Designing a nanobody against a DUF3088 domain-containing protein

An arginine stands in a loop of this target, a DUF3088 domain-containing protein, with only a proline separating it from a second arginine. Our binder is a nanobody, with the usual three binding loops, CDR1 to CDR3. Every structure and every verdict on binding here comes from computation, and none from measurement.

Target: MSRDILYLLKHDFREGPGAAFYCPECTQITGVLALYPQLRHALDVRYVDFPRPRAEIIALIGEANQSCPVLILGDAKRGRVKGVKVETFGDRRFVAGAEEIGKCFSQVHGVGRPH

Starting nanobody: QVQLVESGGGLVQAGGSLRLSCAVSGRILSIYAMGWFRQAPGKEREFVATIRVASGAALYADSVKGRFTISRDTAKNMVFLQMNSLKIEDTALYYCAVSARYSSDLYIPESQYSYWGQGTQVTVSS

Co-folded model of the target and the binder:
């Protein structure tokens, strides 16, 4: 029943003085969601602020795993996700980083494969 | 080829100061972070400081906070470590390292640093 949860950073975040930033890996995944709107509906997409602690993420997959983007896999049995680094924290499984998430989307949600 | 060359190490009395420099040369597409690590005899290499190139935001190990300052010169691909109030326990081989991988965290695990220098020795005497 639970959908996969995708955590992204809110854009225009501050790190030090000067101009705002965006997370380039999060924008890669945002691009994929724009290409496949049905994927967006299949996911629980959440946005977090840049500064640590990222409390929602920590509560699910631990303090060591707060980098974005991150895809936390839901209860669906999923089976094996070939060629994707699936990590664990307790009984939760997750996929970190844009490259691995893109591969996971292809296998789990049936969208195009990253080239 | 990417090369990192540290300099500025040496022998100094406790309470003294040293400034380490690291020059990054060669073809590298992106440097996201630059850091300093150190390894004392008989101990594991440990994190000292890191600076994010784009923002200048810095993170320090608790043992050096307030005494050491990391900085960078993005035009010259250099990173520096100003070490003040040096203690005997700061004696170590100091390594410069850079990460060519993006991280949304300021903390970057040692395993994410792609390129390393040979190290420069800092020896603090009483």
């Amino acid at each position: 029943m639970s959908r996969d949860i995708l955590y992204l950073l809110k854009h225009d975040f501050r790190e030090g003085p000067g101009a705002a930033f965006y997370c380039p890996e999060c924008t890669q995944i945002t691009g994929v969601l724009a290409l496949y709107p049905q994927l967006r509906h299949a996911l629980d997409v959440r946005y977090v602020d840049f500064p640590r602690p990222r409390a929602e993420i920590i509560a699910l997959i631990g303090e060591a795993n707060q980098s974005c983007p991150v895809l936390i896999l839901g209860d669906a049995k999923r089976g094996r996700v070939k060629g994707v680094k699936v990590e664990t924290f307790g009984d939760r499984r997750f996929v970190a980083g844009a490259e691995e998430i893109g591969k996971c989307f292809s296998q789990v949600h049936g969208v195009g494969r990253p080239h | 080829q990417v090369q990192l060359v540290e300099s500025g190490g040496g022998l100094v009395q406790a309470g003294g100061s040293l400034r380490l420099s690291c020059a990054v040369s060669g073809r590298i597409l992106s440097i996201y972070a630059m850091g300093w690590f150190r390894q004392a005899p008989g101990k594991e290499r440990e994190f000292v400081a890191t600076i994010r190139v784009a923002s200048g935001a810095a993170l320090y190990a608790d043992s050096v906070k307030g005494r050491f300052t990391i900085s960078r010169d993005t035009a010259k691909n250099m990173v520096f470590l100003q070490m003040n109030s040096l203690k005997i326990e700061d004696t170590a081989l100091y390594y410069c390292a850079v990460s060519a991988r993006y991280s949304s965290d300021l903390y970057i695990p040692e395993s994410q640093y792609s390129y390393w220098g040979q190290g420069t020795q800092v020896t603090v005497s009483s």

Numbering runs sequentially along each chain, with no antibody scheme. Swaps are always in the binder, and each variant is compared with the parent, the best design so far. The starting nanobody has no reliably modelled position on the target.

1. Problem: True or false: A54E in CDR2 with Y102K in CDR3 makes a weaker binder. Solution: True, it is predicted to be weaker. The swaps add an acid and replace an aromatic ring with a flexible base. Neither design docks convincingly, so contacts offer no explanation.

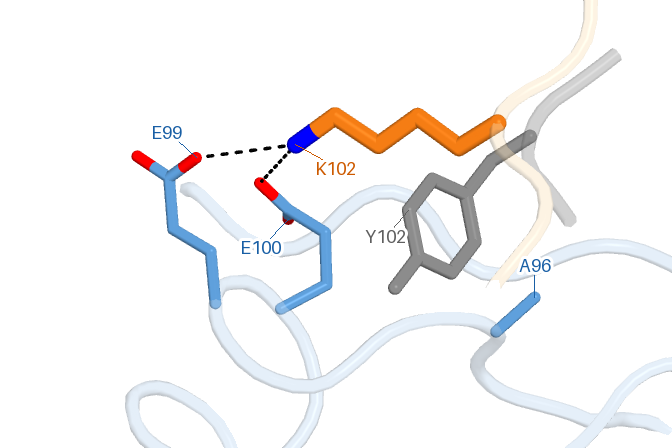
Y102K near target A96, E99 and E100, with the old binder laid onto the new pose; close-ups show old side chains in gray, new ones in orange and target residues in blue. Throughout, dashed lines are the polar contacts of just the one model drawn; a bond that most other predictions lack is treated as absent in the text.

2. Problem: With S55K in CDR2, is binding tightened or loosened? Solution: Loosened, by the look of the prediction. A small hydroxyl gives way to a long, positive side chain, but the placement stays too uncertain to say what it meets.

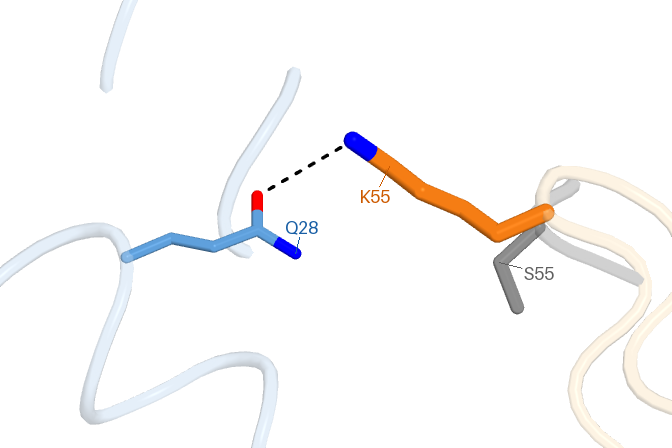
S55K near target Q28, with the old binder laid onto the new pose.

3. Problem: Can you tell how binding shifts, if at all, with Y102L and D105N in CDR3? Solution: Predicted binding shifts downward. The loop gives up a ring and a negative charge together, and no trustworthy pose tells us which matters.

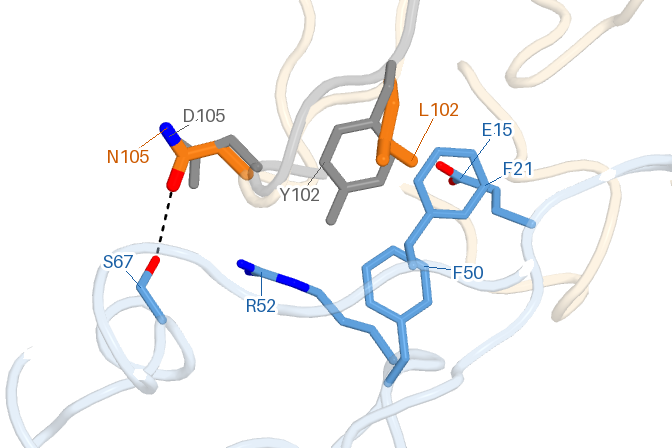
Y102L and D105N with target E15, F21, F50, R52 and S67, the old binder laid onto the new pose.

4. Problem: Does Y102I in CDR3 favour or disfavour binding? Solution: It disfavours binding in the model. Isoleucine is hydrophobic but lacks tyrosine's flat ring and hydroxyl. This lone swap hints that greasiness is not enough here, though the docking remains unresolved.

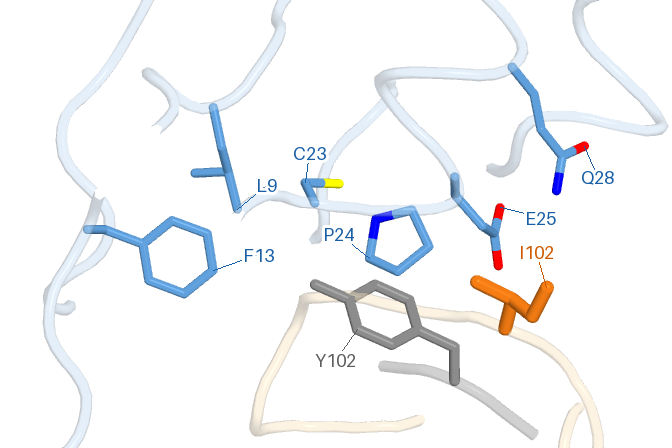
Y102I with target F13, C23, P24 and E25.

5. Problem: True or false: S104G with D105H, both in CDR3, weakens binding. Solution: True, according to the prediction. Glycine frees the backbone and histidine displaces an acid, but there are no dependable contacts to interpret.

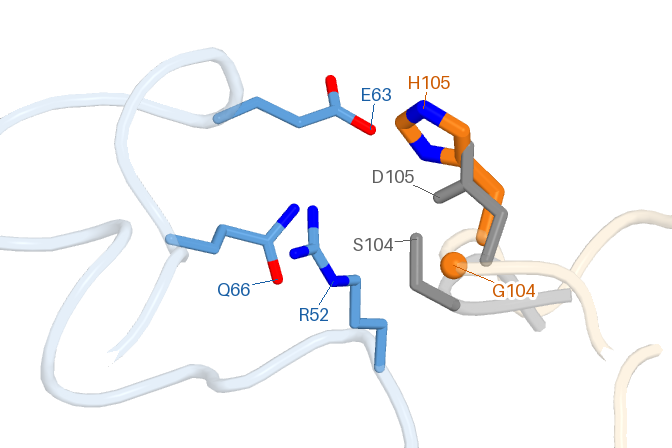
S104G and D105H near target R52, E63 and Q66, with the old binder laid onto the new pose.

6. Problem: With R52N in CDR2 and D105E in CDR3, does the grip tighten or loosen? Solution: It is expected to loosen. The binder loses a positive charge and lengthens an acid. Its position is still undefined, and so is the cause.

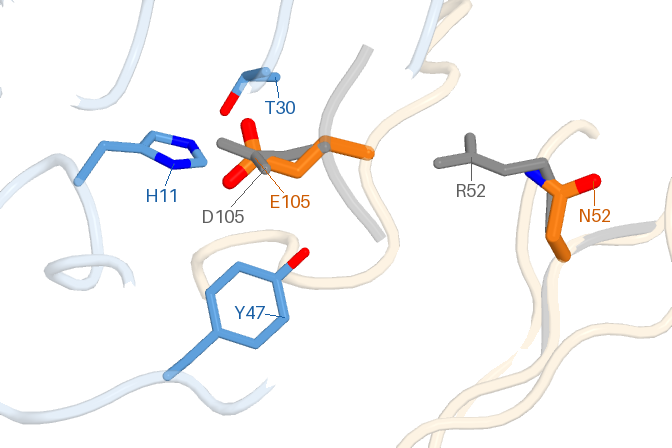
D105E and R52N near target H11, T30 and Y47, with the old binder laid onto the new pose.

7. Problem: How does binding shift, if at all, with R52G in CDR2 and Y107R in CDR3? Solution: Downward, as computed. An arginine leaves one loop and another appears in the next, again without a credible complex to explain the result. The starting sequence remains the parent.

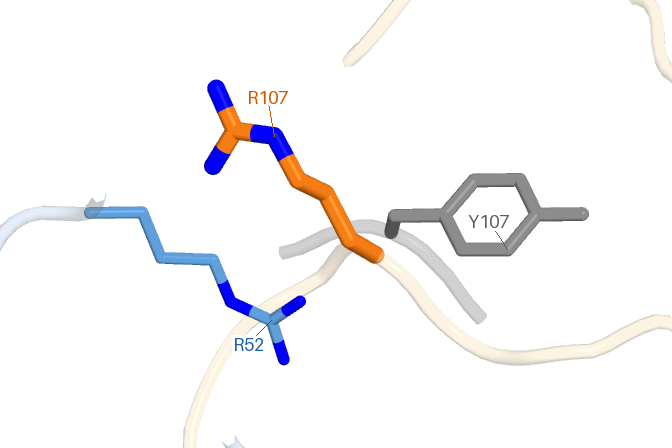
Y107R beside target R52.

8. Problem: Do S104D and S114N in CDR3 favour or disfavour binding? Solution: They favour predicted binding, and this variant becomes the parent. A definite pose emerges. Binder D104 forms a salt bridge with target R54, rests against S67 and hydrogen-bonds to the backbone of C68, while its own backbone bonds to target R52 and S67. An acid suits this arginine-bearing patch. Binder N114 makes no lasting contact, so D104 is the likelier cause, although the swaps are not tested apart.

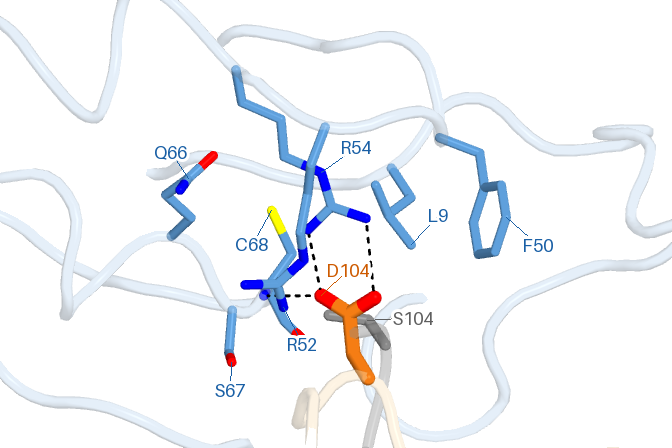
S104D with target R52, R54, S67 and C68.

9. Problem: True or false: A54G in CDR2 with Y102W in CDR3 lowers affinity. Solution: True, modelled affinity falls. Binder A54 lies against target F21, which glycine only grazes. Binder Y102 touches target F13, C23, P24 and F50, whereas the bulkier tryptophan keeps just C23 and P24.

Elsewhere, binder R52 and A57 gain contact with target E15, and binder S55 with F21. Binder D104 loses its backbone hydrogen bonds to target R52 and S67, and binder D105 its bond to S67. Poorer packing at either swapped position could be responsible.

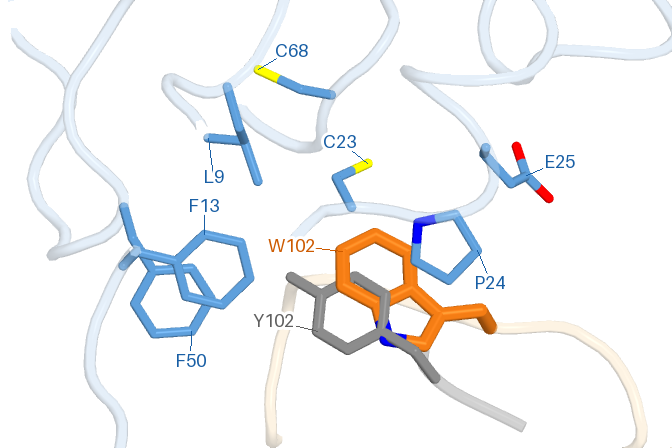
Y102W with target F13, C23, P24 and F50.

10. Problem: With A33L in CDR1, is binding tightened or loosened? Solution: Tightened, the model suggests, so L33 is carried forward. Neither alanine nor leucine here keeps in touch with the target. Yet binder R52 and A57 now meet target E15, and binder S55 meets F21, while binder Y102 leaves F13 and D104 loses its backbone bonds to target R52 and S67.

The larger side chain may act indirectly, by bracing the loops. Much the same rearrangement accompanies the drop in variant 9, so these contacts alone do not explain the gain.

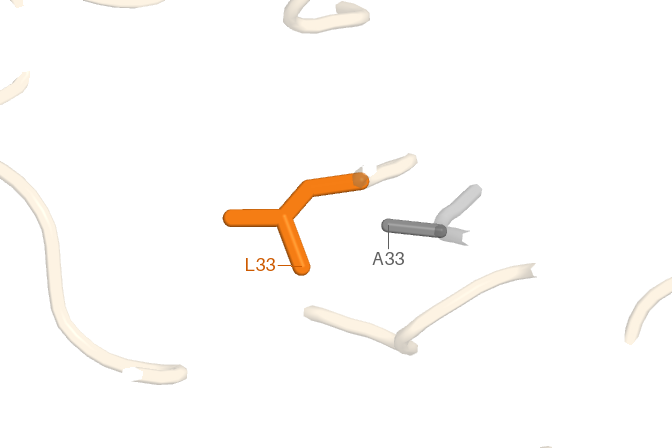
A33L, with no target residue close enough to draw.

11. Problem: Can you say how binding shifts with A54R in CDR2 plus Y102R and D104G in CDR3? Solution: It shifts sharply downward in the prediction, and the pose becomes unreliable. In the parent, binder A54 skims target F21 and Y102 lies against C23, P24 and E25. Binder D104 pairs with target R52 and R54, touches L9 and S67, and bonds to the C68 backbone. Removing that acid while adding arginines plausibly clashes with a positive patch, but no single swap can be blamed.

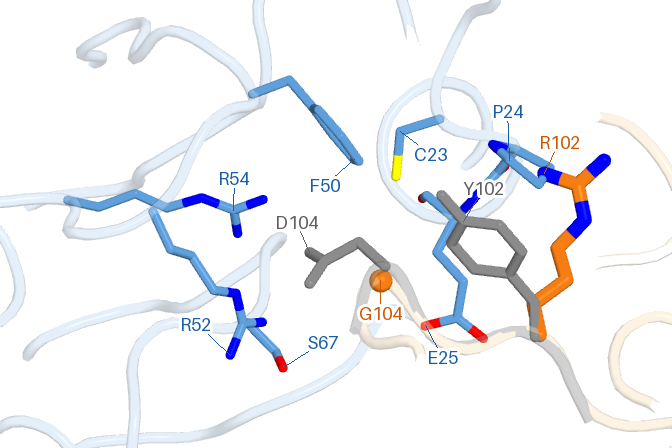
D104G and Y102R with target C23, P24, E25, R52 and R54, the variant laid onto the earlier design's pose.

12. Problem: Do A57V in CDR2 and Y107N and Q112E in CDR3 favour or disfavour binding? Solution: They favour it, as modelled, and all pass into the new parent. Binder V57 leans on target E15 just as alanine does, while positions 107 and 112 have no persistent target contact before or after. Valine may fit the glutamate's carbon stem more snugly, or the added negative charge may help from a distance. The contacts do not decide it.

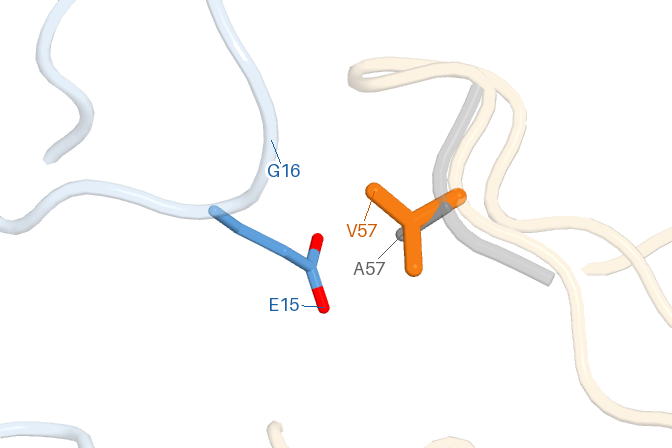
A57V with target E15 and G16.

13. Problem: True or false: R52N alone, in CDR2, makes a weaker binder. Solution: True, it is predicted to be far weaker. The parent's R52 lies along target E15 and forms a salt bridge with it. Asparagine is shorter and uncharged, and the variant no longer docks convincingly. With nothing else changed, this suggests that the arginine's reach and charge help anchor CDR2.

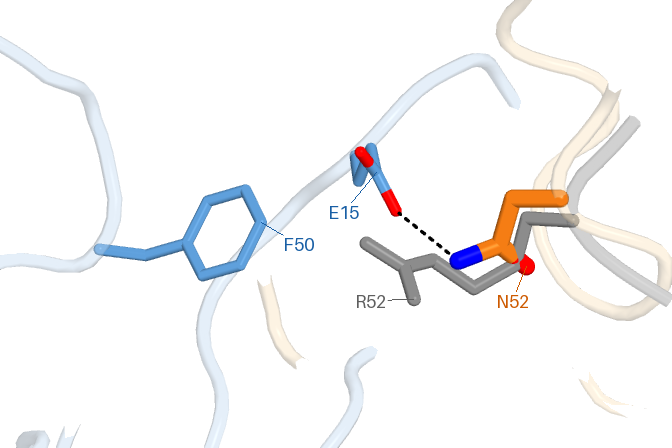
R52N with target E15 and F50.

14. Problem: With D104E in CDR3, is binding tightened or loosened? Solution: Greatly loosened, going by the model. Glutamate keeps the salt bridges to target R52 and R54, the contact with S67 and the bond to the C68 backbone, and even adds a hydrogen bond to S67. However, it loses target L9, while binder Y102 loses E25 and binder D105 stops resting against target R52. The extra methylene probably pushes the loop out of its close fit, so charge alone seems insufficient.

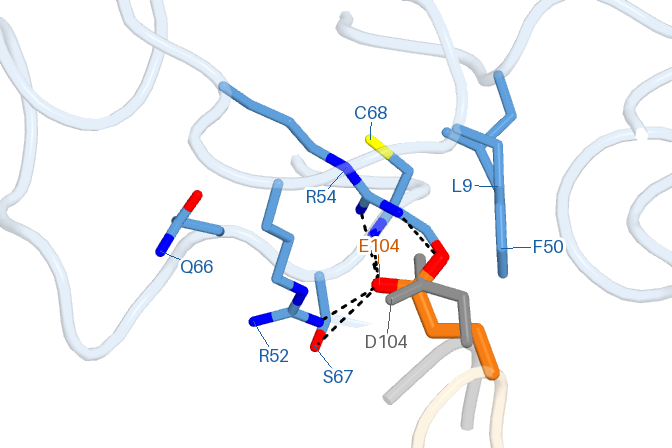
D104E with target L9, R52, R54, S67 and C68.

15. Problem: Which way does binding shift, if any, with V57L in CDR2 and D104F in CDR3? Solution: Steeply downward, by prediction, with no clear pose left. Leucine enlarges the residue that meets target E15. Phenylalanine can reproduce neither aspartate's salt bridges to target R52 and R54 nor its side-chain bond to C68. Given variant 14, position 104 is the main suspect, though leucine may contribute.

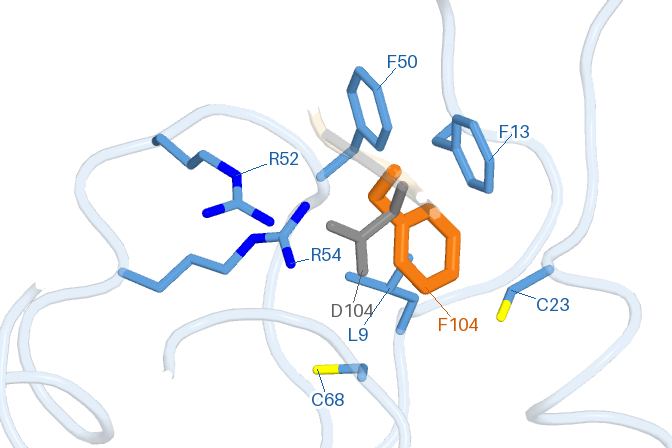
D104F with target L9, R52, R54 and C68, the variant laid onto the earlier design's pose.

16. Problem: Do A54L in CDR2 and Y102N and S103V in CDR3 favour or disfavour binding? Solution: They strongly disfavour computed binding, and the docking turns uncertain. Binder A54 and S103 only brush target F21 and S67 respectively, and both become bulkier. Asparagine removes the broad ring that covers target C23, P24 and E25. Crowding, lost packing or both could account for the fall.

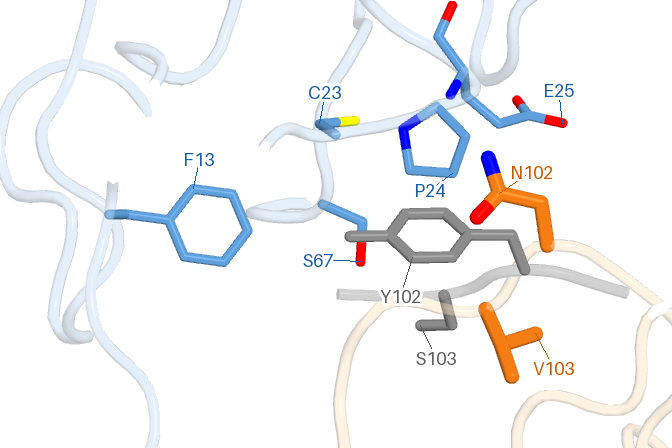
Y102N and S103V with target C23, P24, E25 and S67, the variant laid onto the earlier design's pose.

17. Problem: True or false: R52N and A54L in CDR2, with Y102W in CDR3, weaken binding. Solution: True, predicted binding is much weaker and no pose can be trusted. The swaps remove the arginine paired with target E15, add bulk beside F21 and enlarge the ring at C23, P24 and E25. R52N causes a large drop alone in variant 13, so we learn little about the other swaps, except that they do not rescue it.

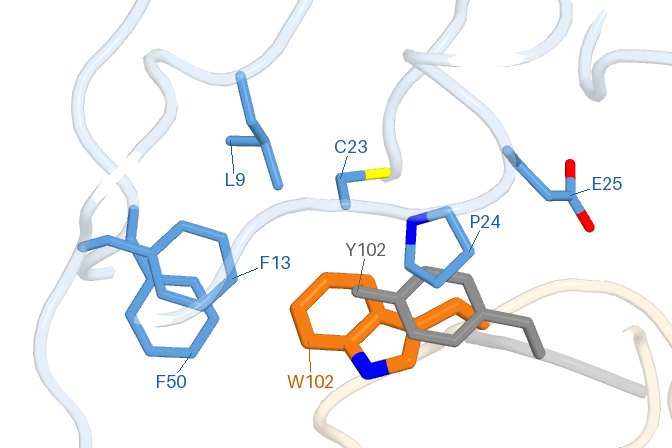
Y102W with target C23, P24, E25 and F50.

The best design overall is variant 12, carrying A33L, A57V, S104D, Y107N, Q112E and S114N. It is predicted to bind far better than the start, with moderate confidence in its interface.

Final nanobody: QVQLVESGGGLVQAGGSLRLSCAVSGRILSIYLMGWFRQAPGKEREFVATIRVASGVALYADSVKGRFTISRDTAKNMVFLQMNSLKIEDTALYYCAVSARYSDDLNIPESEYNYWGQGTQVTVSS

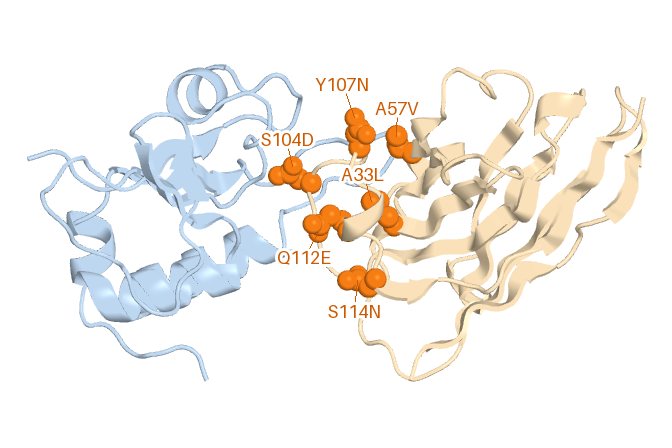
The whole final complex, with the target in pale blue, the binder in pale orange and side chains that differ from the start as orange spheres.

What does this target want? The predictions favour complementary charges in two places. In CDR3, a short acid, D104, pairs with target R52 and R54 and fits against L9, S67 and the C68 backbone, while binder D105 also pairs with target R52. In CDR2, a long base, binder R52, pairs with target E15. Binder V57 rests against that glutamate, and the small, polar S55 hydrogen-bonds to it and touches target F21.

The predictions also favour tyrosine at binder 102, over target C23, P24 and E25. Every variant replacing it fares worse, though most carry other swaps too. Leucine at binder 33 appears to help from behind the interface.

The clearest things to avoid are lengthening binder D104, even with its charge intact, and trading binder R52 for a short, neutral residue. On weaker evidence, the predictions also discourage removing the acid at binder 104 or 105, placing lysine at 55 or replacing the alanine at 54.